Single-residue changes in a nanobody against toluene-4-monooxygenase system B

Target, bacterial toluene-4-monooxygenase system B: MSSLAVIGRLEKDAHTRIIDVDTDFTMDQVVEACLAPAVGYQARHPKPGAMLRVRPTTDTDDADPFPRSMTVAEARLRHFQQIDIYVSDD

Starting nanobody (VHH): EVQLVESGGGLVQPGRSLTLSCAASGSYNRNIVDGWYRQAPGKQRELVAAILDGETFYADSVKGRFTISRDNAKNSIYLQMNSLRPEDTALYYCARFDIDGNNPLYWGQGTQVTVSS

Backbone model:
């Protein structure tokens, strides 16, 4: 199990934050980490029933997000990799 | 072009403190990540601490003992290392990275920290 620092951005928020993730986290667990309370930061609560997905910030708007069960290691995320966490359709 | 110059390393006894400094040339903006890495002999280089626009990250092995800070007026990055242990012995590098992930990582030359009785 290895720690990794990624930079998370909620799609509708101007804020970014450094998120501590493990290489064996799934993308769902990455979302959880991005939403967790932290000193000086509170994540906006998504609408009830909203599905949050993860994609690299460099991907185009029509790119598929990482599968929810894919791990950080499987996605080959690197330190300081910038990712978007965004509301998917439900 | 960015140049990074580390200083402040040395030989210290366990339990003591050191402050590392990294002087950066070039422009700063709030989209820059600055970090400290370390590499002990025979080991891979590891991230120790990072800072992005006031937000900080620490490796588990240093949480509560090390503090990263940045002085934007001096374009300098600091690592305060308290309660030093022999396992903190390493060559320490500062590094600079743009948050878009496409820019090259810039490295300093390194400063040696040795913790020994």
């Amino acid at each position: 199990m290895s720690s990794l620092a990624v930079i998370g951005r909620l799609e509708k928020d101007a804020h970014t934050r450094i998120i501590d993730v493990d290489t064996d986290f799934t993308m769902d667990q990455v979302v959880e980490a991005c939403l967790a309370p932290a000193v000086g930061y509170q994540a906006r609560h998504p609408k009830p029933g909203a599905m949050l997905r993860v994609r690299p910030t460099t991907d185009t708007d029509d790119a598929d997000p990482f599968p929810r069960s894919m791990t950080v290691a499987e996605a080959r995320l690197r330190h300081f990799q910038q990712i978007d966490i965004y509301v998917s359709d439900d | 072009e960015v140049q990074l110059v580390e200083s402040g390393g040395g030989l210290v006894q366990p339990g003591r403190s050191l402050t590392l400094s990294c002087a950066a040339s070039g422009s700063y903006n709030r989209n820059i990540v600055d970090g400290w890495y370390r590499q002990a002999p025979g080991k891979q280089r590891e991230l120790v601490a990072a800072i992005l626009d006031g937000e900080t990250f620490y490796a588990d092995s240093v949480k509560g003992r090390f503090t990263i800070s940045r002085d934007n007026a001096k374009n300098s990055i600091y690592l305060q290392m308290n309660s030093l242990r022999p396992e903190d012995t390493a060559l320490y590098y500062c590094a600079r990275f743009d948050i878009d992930g496409n820019n090259p990582l810039y490295w300093g030359q390194g400063t040696q920290v040795t913790v020994s009785s």

The site lay mostly on strands of the target, which supplied S3, L4, A5, I7, R17, I18, D20 and Q82. Loop residues S2, H15, T16, H79 and F80 and the helical V39 completed it. Residues are numbered sequentially along each chain, so nanobody positions do not follow an antibody numbering scheme.

All structures and binding outcomes here were computed, and none was measured in an experiment. Each variant was made from the best design so far, called the template, and compared with it. The first template was the starting nanobody, which could not be placed on the target with confidence.

Variant 1. F57V, in CDR2, ranked about the same as the template and was not kept. It replaced an aromatic ring with a small branched side chain. Neither design had a reliable binding pose, so no contacts could explain the tie, and it said little about what this position might do in a formed interface.

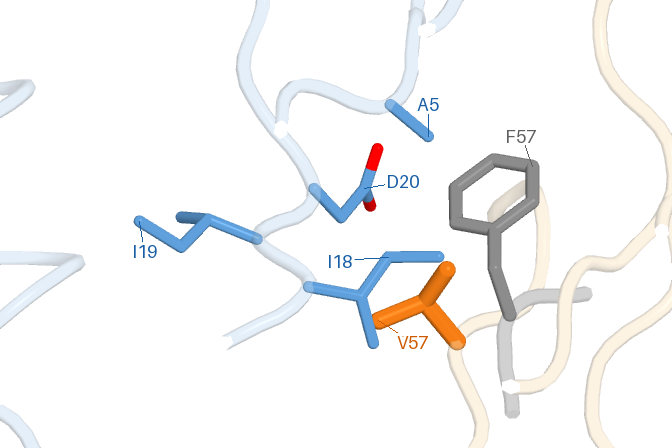
F57V is shown with target A5, I18, I19 and D20, with the old side chain in gray, the new one in orange and target residues in blue. Dashes in these pictures mark polar contacts in a single prediction; the discussion ignores those that don't recur across predictions.

Variant 2. A50M, also in CDR2, was predicted to bind worse, and alanine stayed. Methionine put a long, flexible side chain where there had been only a methyl group. It may have needed more room than was available, but the nanobody's placement was uncertain both before and after, so no particular clash could be blamed.

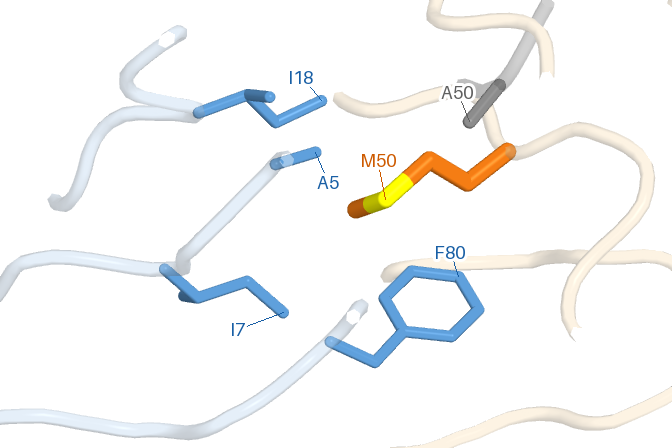
A50M is shown with target A5, I7, I18 and F80.

Variant 3. F97H, in CDR3, ranked better and became the template. The nanobody now took a defined pose, in which H97 just grazed target F80. Histidine keeps a flat ring but is smaller and more polar than phenylalanine. So light a contact hardly explained the gain; the new ring may instead have suited the local packing at the base of CDR3.

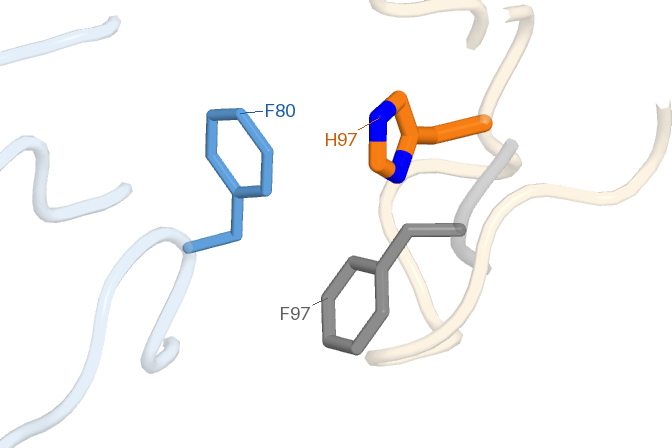
F97H is shown with target F80.

Variant 4. L52D, in CDR2, left predicted affinity about where it was and was not carried forward. Leucine had rested against target R17 and I18. With aspartate the nanobody bound in a different pose, where D52 hydrogen-bonded to target H79 and lay against target F80. The tie was therefore between two arrangements, and it did not show that a charged residue could do leucine's job in the same spot.

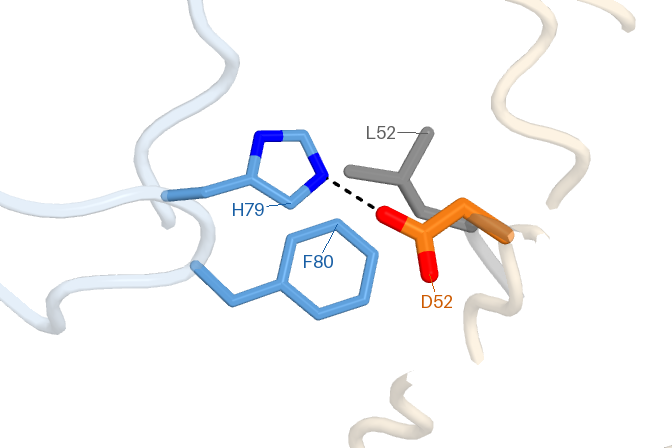
L52D is shown with target H79 and F80, with the old binder laid onto the new pose.

Variant 5. With H97I, predicted affinity was far lower, and histidine was retained. The glancing contact with target F80 had looked dispensable, yet the isoleucine variant had no dependable pose at all. Isoleucine is nonpolar and branches close to the backbone, so it may have disturbed a loop arrangement that histidine supported. Extra hydrophobicity beside a target aromatic ring brought no benefit here.

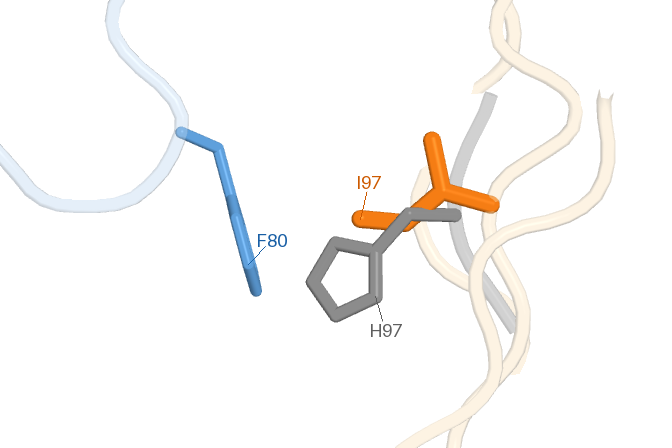
H97I is shown with target F80, with the variant laid onto the earlier design's pose.

Variant 6. I99Y, in CDR3, ranked level with the template and was set aside. Isoleucine had packed against target I7 and made a backbone hydrogen bond to target Q82. Tyrosine spread across target I7, F80 and Q82 and hydrogen-bonded to the backbone of F80. Elsewhere, nanobody N31 gained a hydrogen bond to target T16, nanobody L52 came against the same threonine, and nanobody Y37 met target F80. The contacts did not explain why this richer interface ranked no higher.

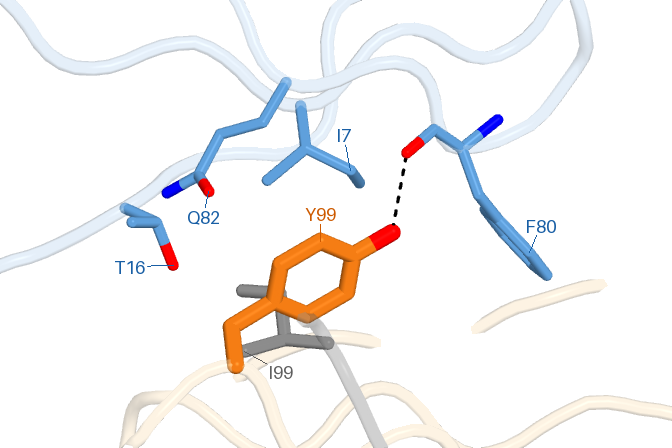
I99Y is shown with target I7, T16, F80 and Q82.

Variant 7. R30Q, in CDR1, made no appreciable difference to the ranking, so arginine remained. Neither side chain held a lasting contact with the target. Removing the positive charge probably mattered little because the residue was at the margin of the interface.

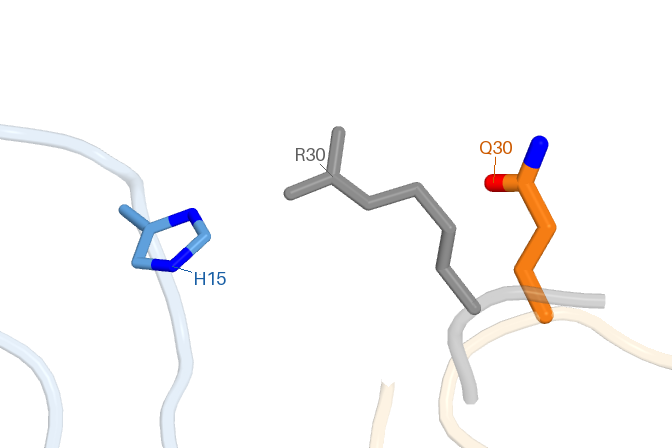
R30Q is shown with target H15.

Variant 8. I99L was predicted to bind better and joined F97H in the template. Leucine preserved both the packing against target I7 and the backbone hydrogen bond to target Q82, and it also packed against Q82. The two side chains are the same size, but leucine branches one carbon farther from the backbone. Since the larger tyrosine had also reached Q82 without a gain, the advantage probably came from how leucine's shape fitted this surface.

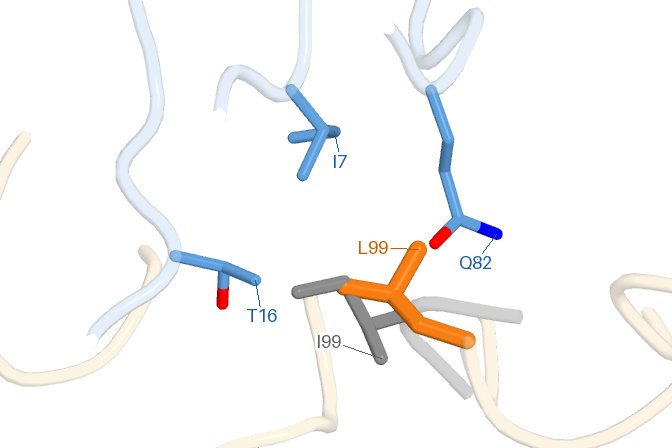
I99L is shown with target I7, T16 and Q82.

Variant 9. H97P ranked far worse and was dropped. In this template H97 sat against target F80, whereas the proline variant could not be docked with any certainty. Proline removes the aromatic ring, restricts the backbone and lacks an amide hydrogen. Any of these could have unsettled the start of CDR3 and the placement of nearby nanobody L99.

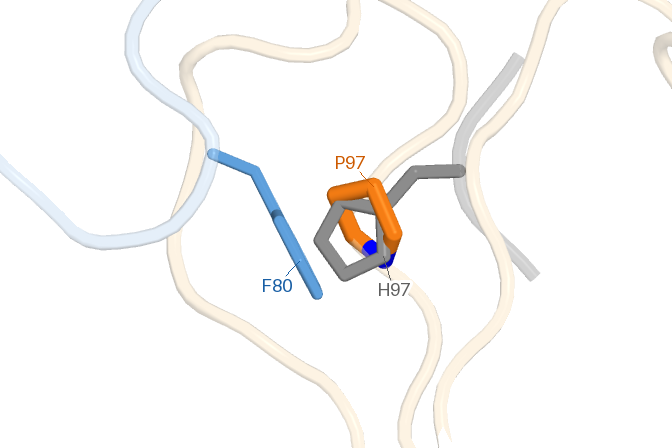
H97P is shown with target F80.

Variant 10. T56I, in CDR2, lowered predicted affinity, and threonine was kept. Threonine had only brushed target I18, and isoleucine made no consistent contact. The pose shifted, however, and neighboring residues lost partners: nanobody L52 left target R17, nanobody E55 lost its salt bridge to that arginine, and nanobody F57 left target L4. Threonine's small, polar side chain may thus have helped mainly by keeping CDR2 in position.

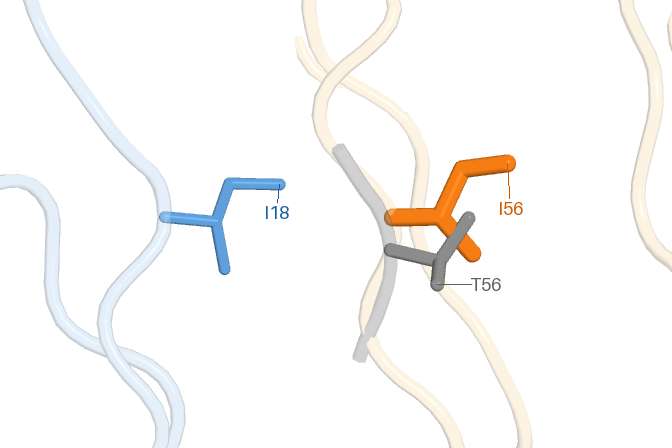
T56I is shown with target I18.

Variant 11. A50Y was predicted to bind far worse and was discarded. The alanine methyl group had been in contact with target F80, and with tyrosine no trustworthy pose remained. Both larger residues tried here, one flexible and one aromatic, had now ranked below alanine. This suggested that position 50 had to stay small to leave room for the target's ring.

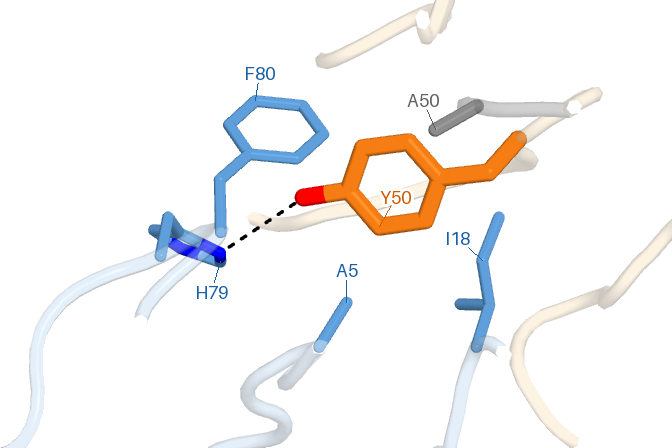
A50Y is shown with target A5, I18, H79 and F80.

Variant 12. For H97Y, predicted affinity was much lower, and the template stood. Tyrosine did not maintain histidine's contact with target F80 or find another stable partner. The pose moved, and nanobody framework residue K63 lost its hydrogen bond to target S3. Histidine had now outranked phenylalanine, isoleucine, proline and tyrosine, which suggested a need for a compact, polar ring that aromatic character alone could not meet.

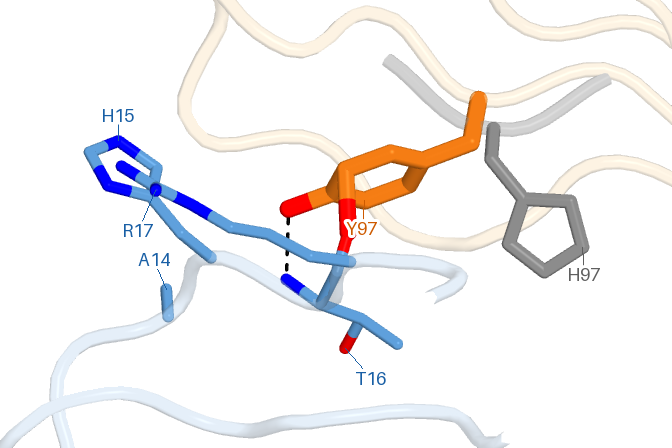
H97Y is shown with target A14, H15, T16 and R17, with the old binder laid onto the new pose.

Variant 13. E55Y, in CDR2, ranked on a par with the template and was not adopted. Glutamate had formed a salt bridge with target R17, while tyrosine lay against target H15, R17 and Y41. Nanobody F57 also lost contact with target I18, and nanobody K63 lost its hydrogen bond to target S3. The new packing may have roughly offset these losses, and a negative charge at position 55 appeared unnecessary.

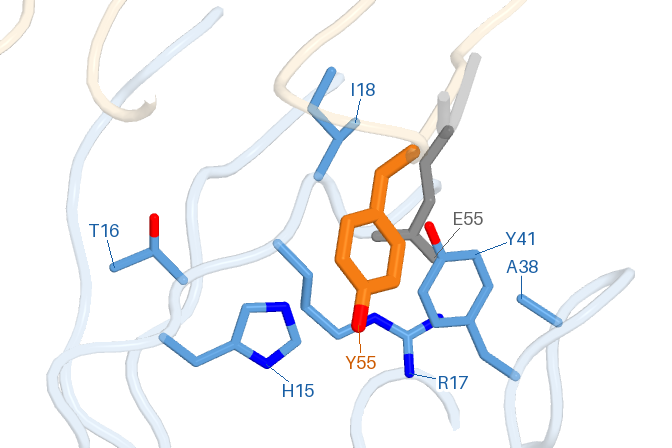
E55Y is shown with target H15, T16, R17, I18, A38 and Y41.

Variant 14. F57T ranked much worse, so phenylalanine stayed. Its ring had covered a broad patch made of target S3, L4, A5, I18, D20 and H79, of which threonine reached only I18. The pose shifted, taking nanobody L47 off target H79 and F80 and nanobody L52 off target R17. New contacts from nanobody V33 to target I7 and from nanobody Y37 to target H79, including a hydrogen bond, did not compensate. The similarly small valine had probably been neutral in variant 1 because that template had no settled interface to lose.

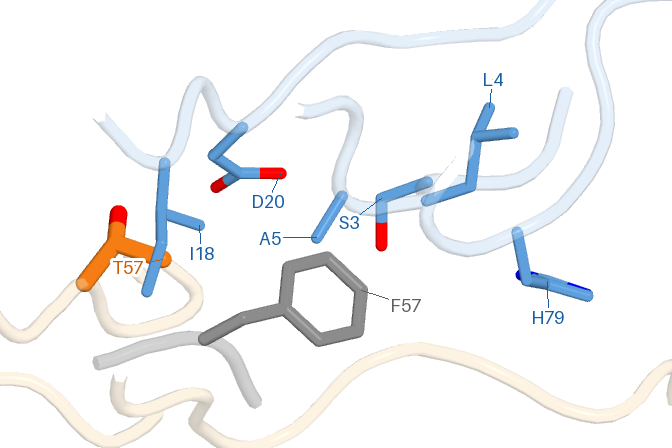
F57T is shown with target S3, L4, A5, I18, D20 and H79.

Variant 15. With E55S, predicted affinity was higher, and the change entered the template alongside F97H and I99L. Serine gave up the salt bridge to target R17, but tucked against R17 and I18 and hydrogen-bonded to the backbone of target I18. An exposed salt bridge often contributes little because water competes for both charges. A short side chain bonded to the target's main chain may have anchored CDR2 more precisely, and neither glutamate nor tyrosine had made that bond.

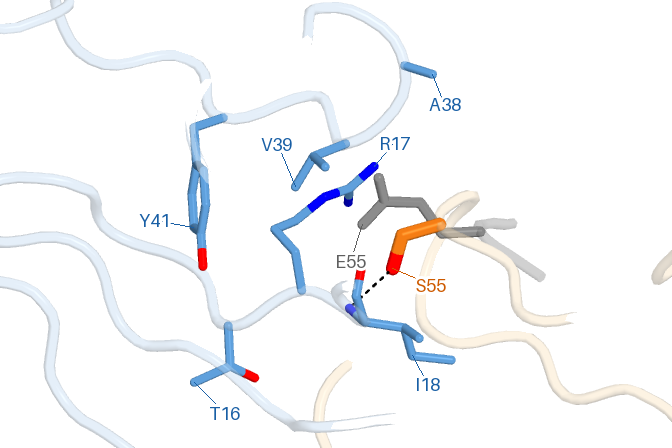
E55S is shown with target T16, R17, I18, A38, V39 and Y41.

Variant 16. F57N was predicted to bind far worse and was not kept. Phenylalanine had spanned target S3, L4, A5, D20 and H79, and with asparagine the nanobody no longer had a well-defined position. A small polar amide probably could not replace the broad nonpolar face of the ring, in agreement with the threonine result.

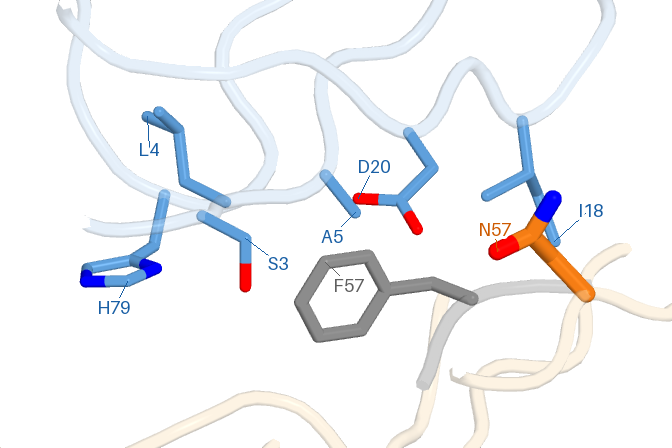
F57N is shown with target S3, L4, A5, I18, D20 and H79.

Variant 17. R30H left the ranking essentially unchanged, and arginine was retained. In this template R30 both touched target H15 and hydrogen-bonded to it. Histidine kept the packing but not the bond. Together with the earlier tie for glutamine, this suggested that neither the charge nor the hydrogen bond at position 30 contributed much.

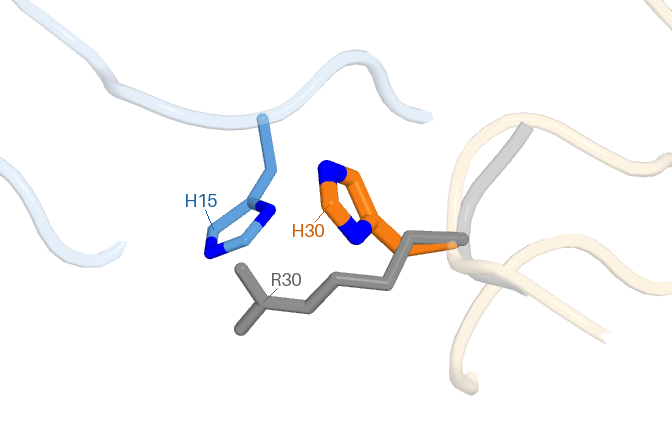
R30H is shown with target H15.

The best design overall was variant 15, carrying E55S+F97H+I99L. It ranked far better than the starting nanobody, and its interface was predicted with moderate confidence.

Final nanobody: EVQLVESGGGLVQPGRSLTLSCAASGSYNRNIVDGWYRQAPGKQRELVAAILDGSTFYADSVKGRFTISRDNAKNSIYLQMNSLRPEDTALYYCARHDLDGNNPLYWGQGTQVTVSS

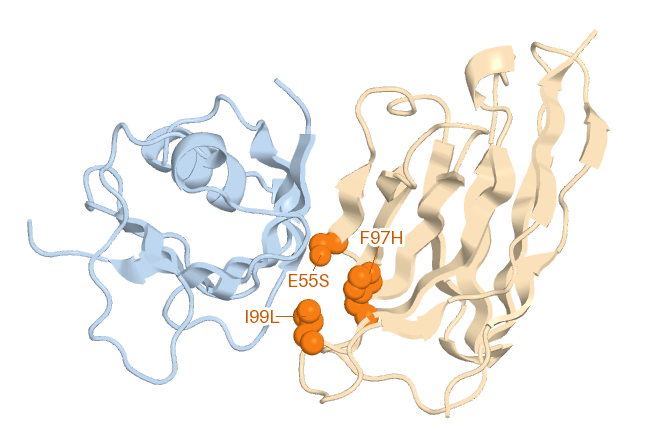
The whole final complex is shown with the target in pale blue, the nanobody in pale orange and the side chains of E55S+F97H+I99L as orange spheres.

Against this target, the predictions favored a binder that fitted closely around target F80 and laid CDR2 against the neighboring strands. Nanobody V33, L47, A50 and H97 surrounded F80, with a small side chain preferred at position 50 and histidine preferred over every alternative tried at 97. A broad aromatic ring at position 57 covered the patch around target L4, A5 and H79, leucine at 99 met target I7, and serine at 55 bonded to the backbone of target I18.

Other contacts supported this core, though their separate value was not established. Nanobody L52 packed against target I7, T16, R17 and I18, and nanobody D53 formed a salt bridge with target R17. From the framework, D60 and K63 hydrogen-bonded to target S3, and K63 also paired with target D20. Nanobody position 30 tolerated both substitutions tried.

The predictions argued against bulk at position 50, a small polar residue at 57, isoleucine in place of threonine at 56, and replacing histidine at 97. Tyrosine at 55 or 99 reached more of the target without ranking better. At those two positions the predictions favored a closer fit, with a short hydroxyl side chain at 55 and leucine's shape at 99.